Nanobody variants against an HTH LytTR-type domain-containing protein from Cytophagales

Target sequence, possibly one domain of the protein: MTTTLPLPHLHFKHHLPFPVQDVMRLDGKGNYTVLTLSDGTQFLSSRSLGIYETIFPESFFRVHKGCIINLEFLQDLDAERHLAILNDGAEVSVSRRRWPELKVRFTD

Starting nanobody (VHH) sequence: EVQLVESGGGVVQPGGSLRLSCAASGSISSDYIMAWYRQAPGKQRELVALIDSDGGTGSADSVKGRFTISRVNAKDTVYLQMNSLRPEDTALYYCYMQETRGSGYVQYWGQGTLVTVSS

Co-folded model of the target and the binder:
Amino acid sequence: MTTTLPLPHLHFKHHLPFPVQDVMRLDGKGNYTVLTLSDGTQFLSSRSLGIYETIFPESFFRVHKGCIINLEFLQDLDAERHLAILNDGAEVSVSRRRWPELKVRFTD
Amino acid sequence: EVQLVESGGGVVQPGGSLRLSCAASGSISSDYIMAWYRQAPGKQRELVALIDSDGGTGSADSVKGRFTISRVNAKDTVYLQMNSLRPEDTALYYCYMQETRGSGYVQYWGQGTLVTVSS
């Protein structure tokens, strides 16, 4: 190691073996997260969904307590069912609290 | 290359218990996650529980408190202890391994072992 680093035990490792922009959505499963990639594969992470919410770019949007989507993959919204429709056709529930902001992000 | 072999499935009454095991063979790196997934008829495959190479564990909320994943002697065999079984736990249970290698990862699936919980 050629540089001084902060205390390692306080630093969460979030290096992923793929670019963040390849991630289409993240789903929380208890204390772990399932990341679905643009090629349809899933990657398991031992980190909670909340960790990723704090470190991922603003193009990632938390639609409810158990799911974050990448807005670059958002294809459409279904206002009657409060669903986000991703480029692969997946339908993701959006909580009532998060719906208004998502609508603004989608139209802008 | 890694191969995964599941065993321990069967038929059990509600409230009963089963213990699934998954043996991994082959050349395994030190950076991996092993897990159990399940798929019920007409449903999508879902994560049930996982254990990483450091022994950290996690489980789906639907099985929390009833299912325990474990590994003996830091070996390539993991167990899923399933207690207080319910009809909705009926599914094909798959062993899964995710191995991190360099700048990528590799995923392995077992063939599945059937668990039937019938009243």

The site is a largely nonpolar patch on the target's strands, including Tyr32, Leu37, Phe43 and Leu44, with Lys29 and Gln42 alongside and Pro17 and Phe18 in a neighboring loop. The binder meets it with all three CDR loops and part of its framework. All structures and outcomes here are computed predictions, not assay results. Numbering is sequential along each chain rather than by an antibody scheme, and residues are the binder's unless marked as the target's. Each variant is built on and compared with the best design so far, initially the starting nanobody.

The first variant swaps isoleucine 33 to proline in CDR1, where Ile33 rests against target Leu44. The binding outlook is likely negative, by a wide margin, and the swap is dropped. The complex cannot be modelled reliably. Proline restricts the backbone and lacks an amide hydrogen, so it may distort the end of the loop.

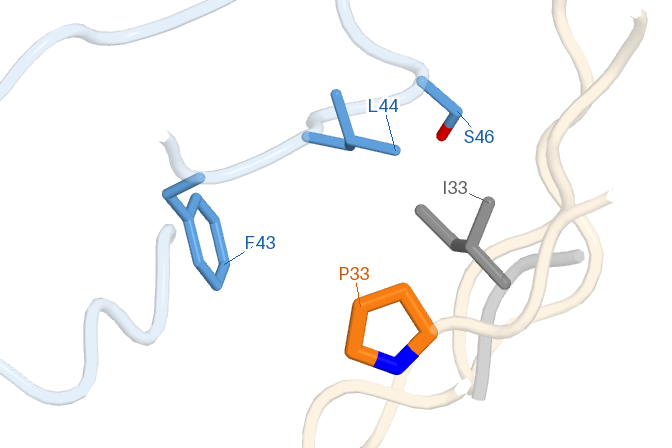
Isoleucine 33 to proline near target Phe43, Leu44 and Ser46, with the old side chain gray, the new one orange and target residues blue. Each close-up shows one of several predicted models, with close polar atoms joined by dashes; only those that persist from model to model count as bonds in the text.

Next come alanine 35 to glycine in CDR1 and glycine 58 to serine in CDR2. The old residues only graze target Leu44 and Tyr32, respectively. The binder is predicted to bind about as before, and neither swap is kept. In a shifted pose, Gly35 has no consistent contact, while Ser58 lies against target Tyr32 and hydrogen bonds to the backbone of target Lys29. Framework Tyr37 also bonds to target Gln42. The added contacts bring no evident net gain.

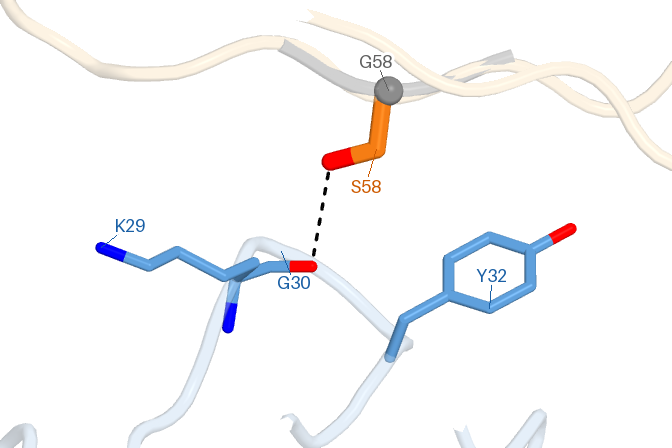
Glycine 58 to serine near target Lys29, Gly30 and Tyr32, with the old binder laid onto the new pose.

Isoleucine 33 to valine is paired with tyrosine 105 to aspartate. Ile33 contacts target Leu44, while Tyr105, in CDR3, sits against target Pro17, Phe18, Leu37 and Phe43 and hydrogen bonds to target Thr41. The model says the pair greatly weakens the interface, so it is discarded. No dependable pose emerges. A charge among nonpolar residues is a plausible cause, though the shorter valine could contribute.

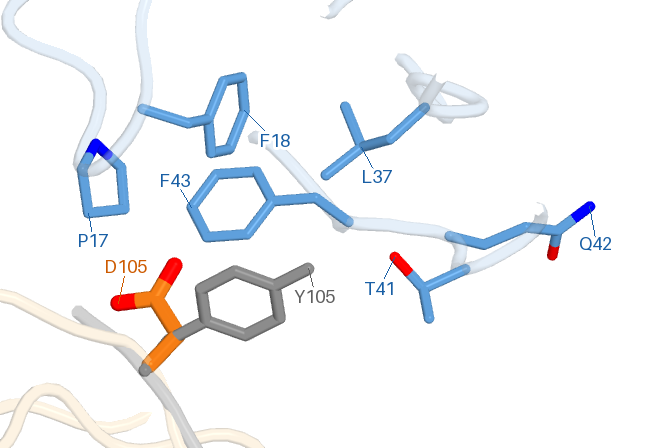
Tyrosine 105 to aspartate, laid onto the earlier pose, near target Pro17, Phe18, Leu37 and Phe43.

Glycine 104 to phenylalanine adds a ring at a CDR3 position that just brushes target Pro17. What this does to predicted binding is essentially nothing, and glycine stays. Phe104 makes the same glancing contact, suggesting that the ring finds little surface to cover.

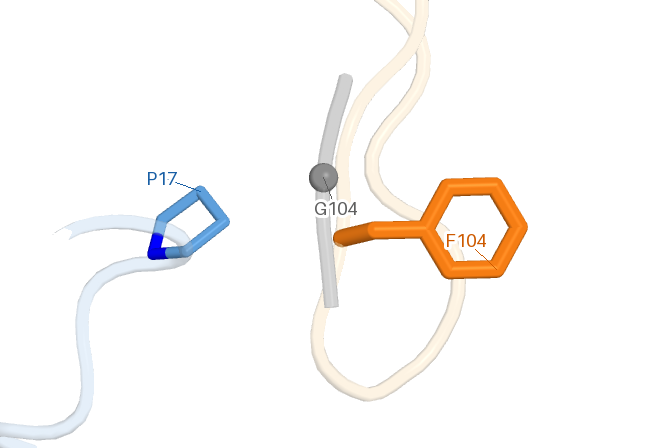
Glycine 104 to phenylalanine beside target Pro17.

Another variant combines leucine 50 to threonine with glycine 104 to threonine. Leu50, in CDR2, leans on target Tyr32, and Gly104 skims target Pro17. The binding outlook is likely neutral, so neither is adopted. Both threonines keep the old contacts. In this pose, a smaller, partly polar side chain at 50 seems sufficient to reach the tyrosine.

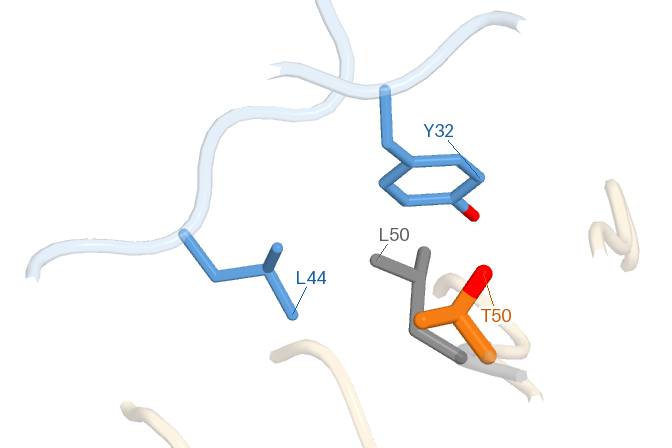
Leucine 50 to threonine near target Tyr32 and Leu44.

Leucine 50 to isoleucine comes with tyrosine 105 to arginine, altering both the contact with target Tyr32 and the one with the cluster around target Phe18 and Phe43. The binder is predicted to bind far less readily, and the pair is set aside. Its placement is uncertain. Charge at 105 is again suspect, but isoleucine's different branching may also matter.

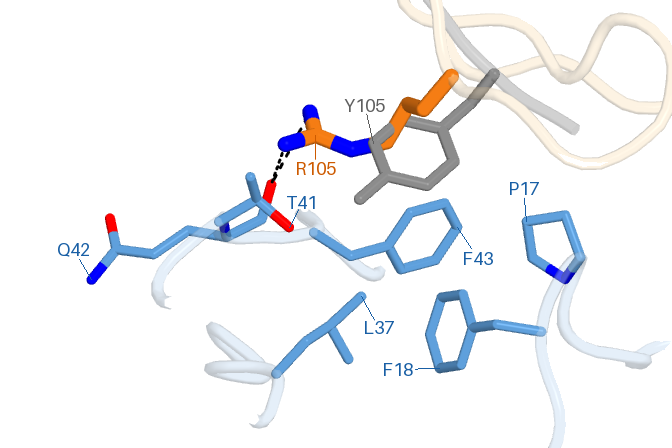
Tyrosine 105 to arginine near target Pro17, Phe18, Leu37 and Phe43.

Glycine 104 to arginine and tyrosine 105 to leucine change adjacent residues, one at the edge of target Pro17 and one against the nonpolar cluster. The model says the interface stays about as strong, and the starting design stands. Arg104 remains peripheral. Leu105 keeps target Pro17 and Phe43 but loses Phe18, Leu37 and the bond to Thr41. A smaller nonpolar residue apparently suffices in this combination.

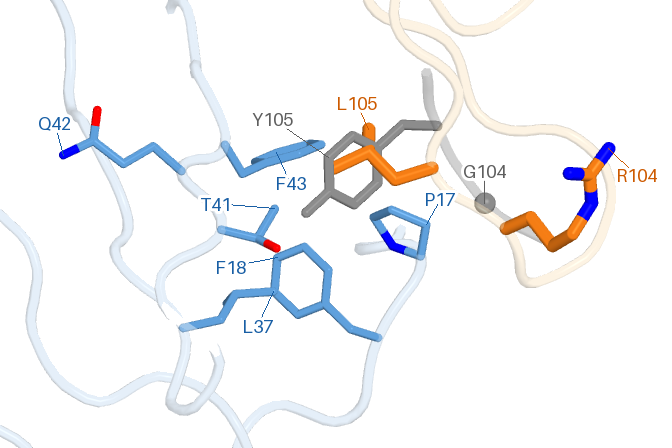
Tyrosine 105 to leucine and glycine 104 to arginine near target Pro17, Phe18, Thr41 and Phe43.

The next swaps are aspartate 52 to asparagine in CDR2 and tyrosine 96 to leucine in CDR3. Asp52 hardly reaches target Tyr32 and Ser46, while Tyr96 contacts target Leu44. What the variant does to predicted binding is improve it greatly, and it becomes the best design so far. The pose shifts, with Asn52 lying against target Tyr32 and hydrogen bonding to it, and Leu96 still meeting target Leu44. Ile33 gains contact with target Tyr32, and Tyr37 bonds to target Gln42. A neutral amide may be easier to bury than a charge, and leucine may let the surfaces settle together, but their contributions cannot be separated.

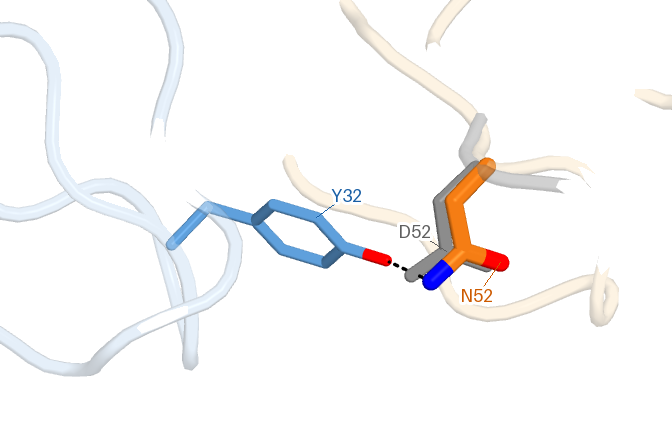
Aspartate 52 to asparagine beside target Tyr32, with the old binder laid onto the new pose.

On this new base, serine 103 to threonine changes a CDR3 residue that only grazes target Pro17. The binding outlook is likely neutral, and serine is retained. Thr103 is just as marginal, so its extra methyl probably has little to touch.

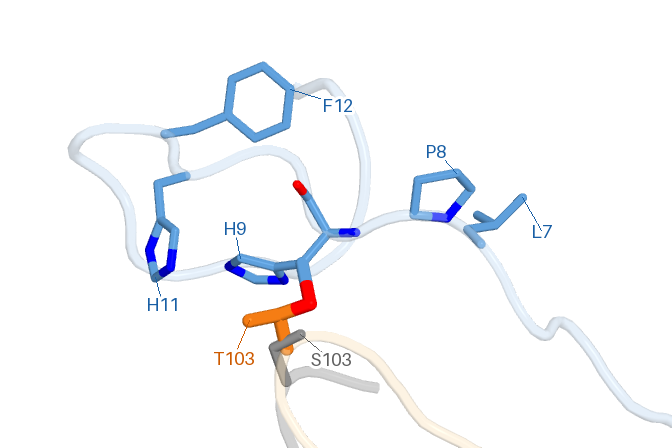
Serine 103 to threonine, with target Leu7, Pro8, His9, His11 and Phe12.

Alanine 35 to lysine is tested with leucine 50 to isoleucine. Ala35 brushes target Leu44, and Leu50 now contacts both target Tyr32 and Leu44. The binder is expected to bind much less readily, and both swaps are dropped. No reliable arrangement is found. A long, charged lysine may not fit beside target Leu44, though isoleucine remains a possible cause.

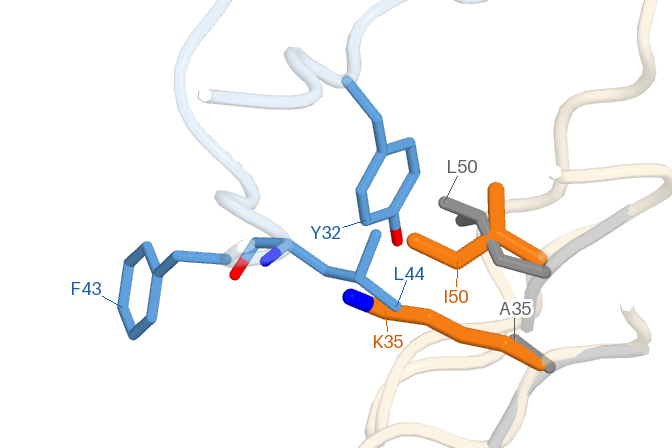
Leucine 50 to isoleucine and alanine 35 to lysine, laid onto the earlier pose, near target Tyr32, Phe43 and Leu44.

Serine 103 to alanine accompanies tyrosine 105 to lysine. Ser103 skims target Pro17, while Tyr105 now rests on target Pro17, Phe18 and Phe43. The model says the interface is much weaker, so neither is kept. The binder's position is unresolved. Since 103 is peripheral, the charge at 105 is the likelier cause, though it is not tested alone.

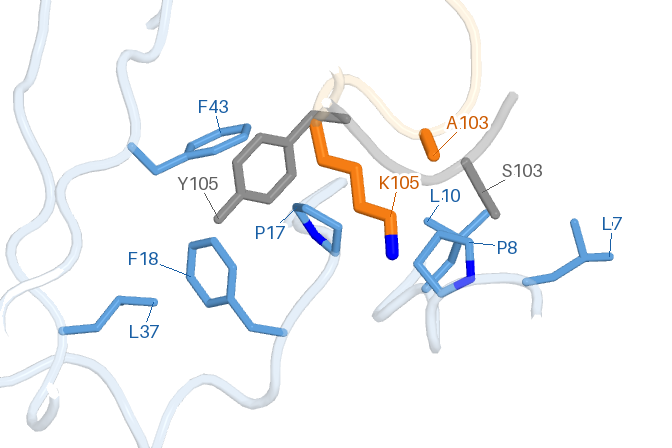
Tyrosine 105 to lysine and serine 103 to alanine near target Pro17, Phe18, Leu37 and Phe43.

Glycine 56 to valine adds a side chain to a CDR2 residue whose backbone hydrogen bonds to target Tyr32. What this does to predicted binding is plainly improve it, making this the best design so far. Val56 keeps the bond and also presses against the tyrosine, and Asn52 gains a backbone hydrogen bond to the same residue. Valine probably helps by covering more of the ring.

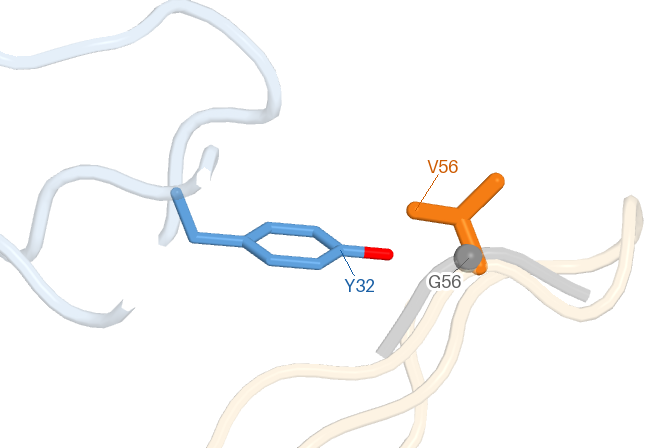
Glycine 56 to valine beside target Tyr32.

Isoleucine 51 to tyrosine enlarges a CDR2 residue that scarcely meets target Tyr32. The binding outlook is likely negative, and isoleucine stays. Tyr51 adds no contact, while framework Leu47 loses its contact with target Lys29. The larger ring may act indirectly, by disturbing the binder's own packing.

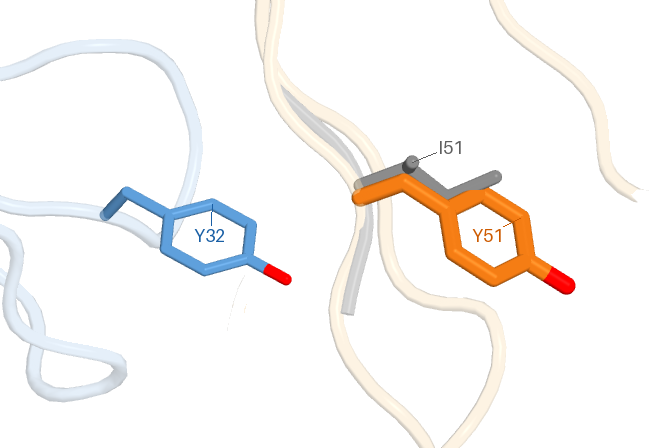
Isoleucine 51 to tyrosine near target Tyr32.

Leucine 50 to tyrosine is combined with glutamine 98 to methionine. Leu50 touches target Tyr32 and Leu44. Gln98, in CDR3, lies against target Phe43 and Leu44 and hydrogen bonds to the latter's backbone. The binder is predicted to bind far less readily, and the pair is discarded. No trustworthy pose results. Methionine's side chain cannot replace that bond, and tyrosine may crowd position 50, so either could be responsible.

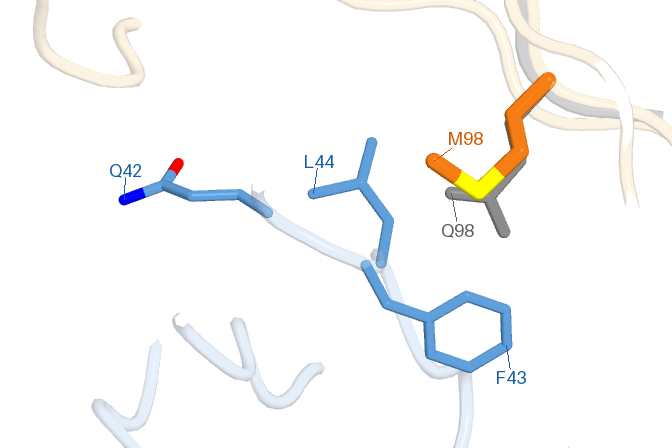
Glutamine 98 to methionine, laid onto the earlier pose, near target Gln42, Phe43 and Leu44.

Valine 56 to alanine trims a residue that meets target Tyr32 through both backbone and side chain. The model says this weakens the interface, so valine remains. Ala56 keeps the hydrogen bond but loses the packing, which supports the idea that valine's extra carbons supply its benefit.

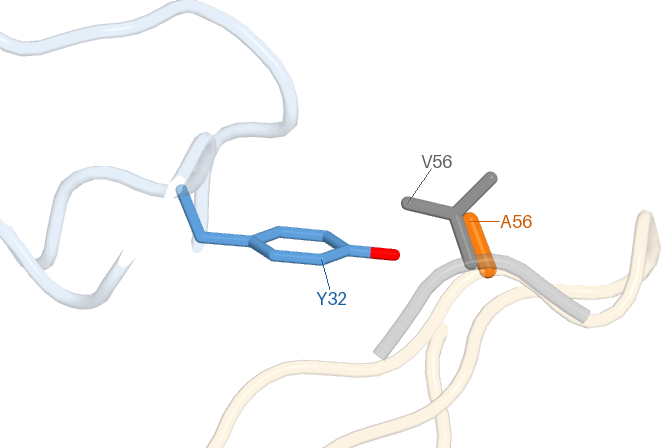
Valine 56 to alanine beside target Tyr32.

Valine 56 to tryptophan comes with glutamine 107 to asparagine. Val56 covers target Tyr32, and Gln107, in CDR3, hydrogen bonds to the backbone of target Gln42. What the variant does to predicted binding is reduce it sharply, and it is dropped. The complex cannot be placed with confidence. Tryptophan may be too bulky, asparagine too short to reach, or both.

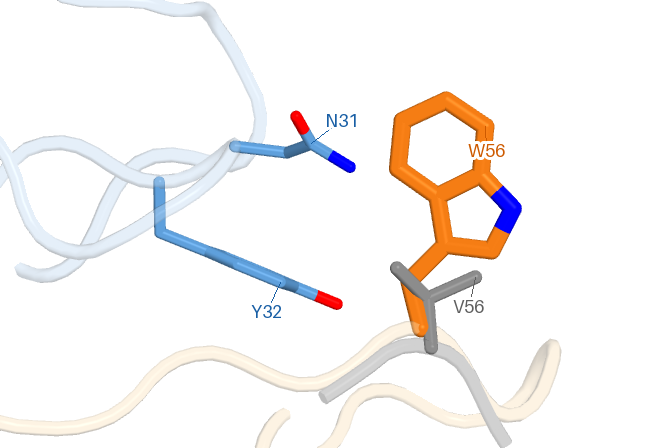
Valine 56 to tryptophan near target Asn31 and Tyr32.

Isoleucine 51 to phenylalanine is paired with tyrosine 105 to leucine. Ile51 grazes target Tyr32, and Tyr105 contacts target Pro17, Phe18 and Phe43. The binding outlook is likely strongly negative, so neither is kept. The pose shifts, Phe51 stays marginal and Leu105 loses target Phe18. Leucine was tolerated earlier with a different partner swap, so the ring at 51 or the changed background may explain the difference.

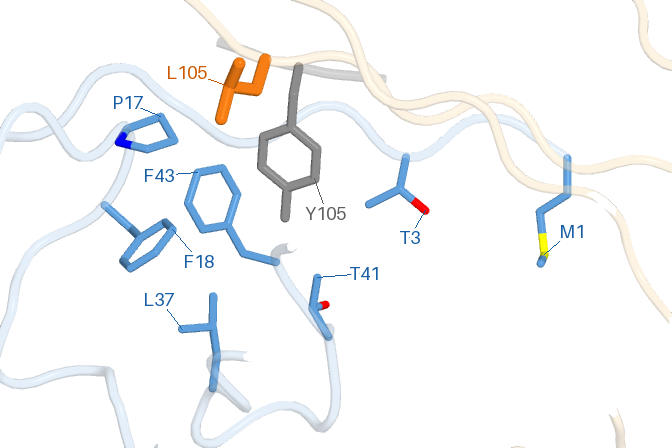
Tyrosine 105 to leucine near target Pro17, Phe18, Leu37 and Phe43.

Leucine 50 to isoleucine is joined by glutamine 98 to arginine. Both old residues touch target Leu44, with Leu50 also on target Tyr32 and Gln98 on target Phe43 and the Leu44 backbone. The binder is predicted to bind much less readily, and the pair is set aside. The pose is again uncertain. Arginine may be too long and charged for this spot, but every variant containing Ile50 fares poorly, and neither swap is isolated.

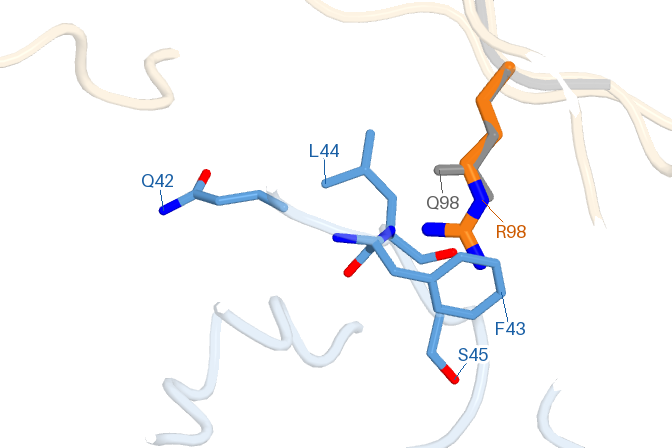
Glutamine 98 to arginine, laid onto the earlier pose, near target Gln42, Phe43, Leu44 and Ser45.

The best design overall carries aspartate 52 to asparagine, glycine 56 to valine and tyrosine 96 to leucine. It is predicted to bind far better than the starting nanobody, with a confidently modelled interface.

Final sequence: EVQLVESGGGVVQPGGSLRLSCAASGSISSDYIMAWYRQAPGKQRELVALINSDGVTGSADSVKGRFTISRVNAKDTVYLQMNSLRPEDTALYYCLMQETRGSGYVQYWGQGTLVTVSS

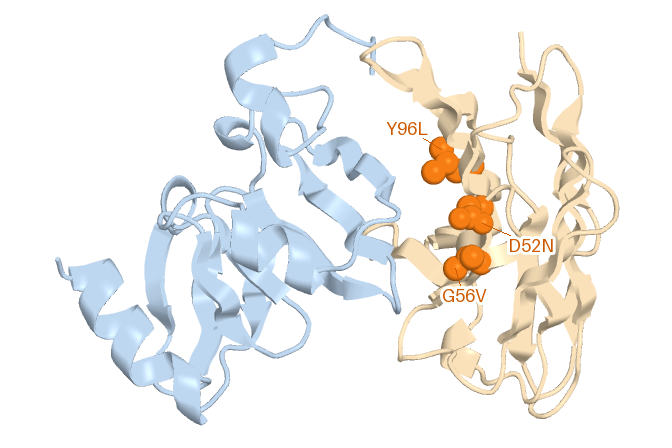
The final complex, with the target pale blue, the binder pale orange and side chains that differ from the start as orange spheres.

The predictions favor a binder that closely surrounds target Tyr32 and Leu44. Around the tyrosine, they favor a neutral hydrogen-bonding amide at 52 and a compact nonpolar side chain larger than alanine at 56. Ile33 and Leu50 span both target residues, and Leu96 adds nonpolar contact with the leucine. The preferences at 52 and 96 rest on a joint swap.

They also favor keeping Gln98 and Gln107, which hydrogen bond to the target strand's backbone, and Tyr105, which covers target Pro17, Phe18 and Phe43. Framework Tyr37 and Leu47 complete the interface at target Gln42 and Lys29, while 103 and 104 appear to offer little. The predictions disfavor proline at 33, aromatic rings at 51 and charge at 105, though the evidence on charge comes only from paired swaps. Lysine at 35, isoleucine or tyrosine at 50, tryptophan at 56 and replacing either glutamine warrant caution on similarly shared evidence.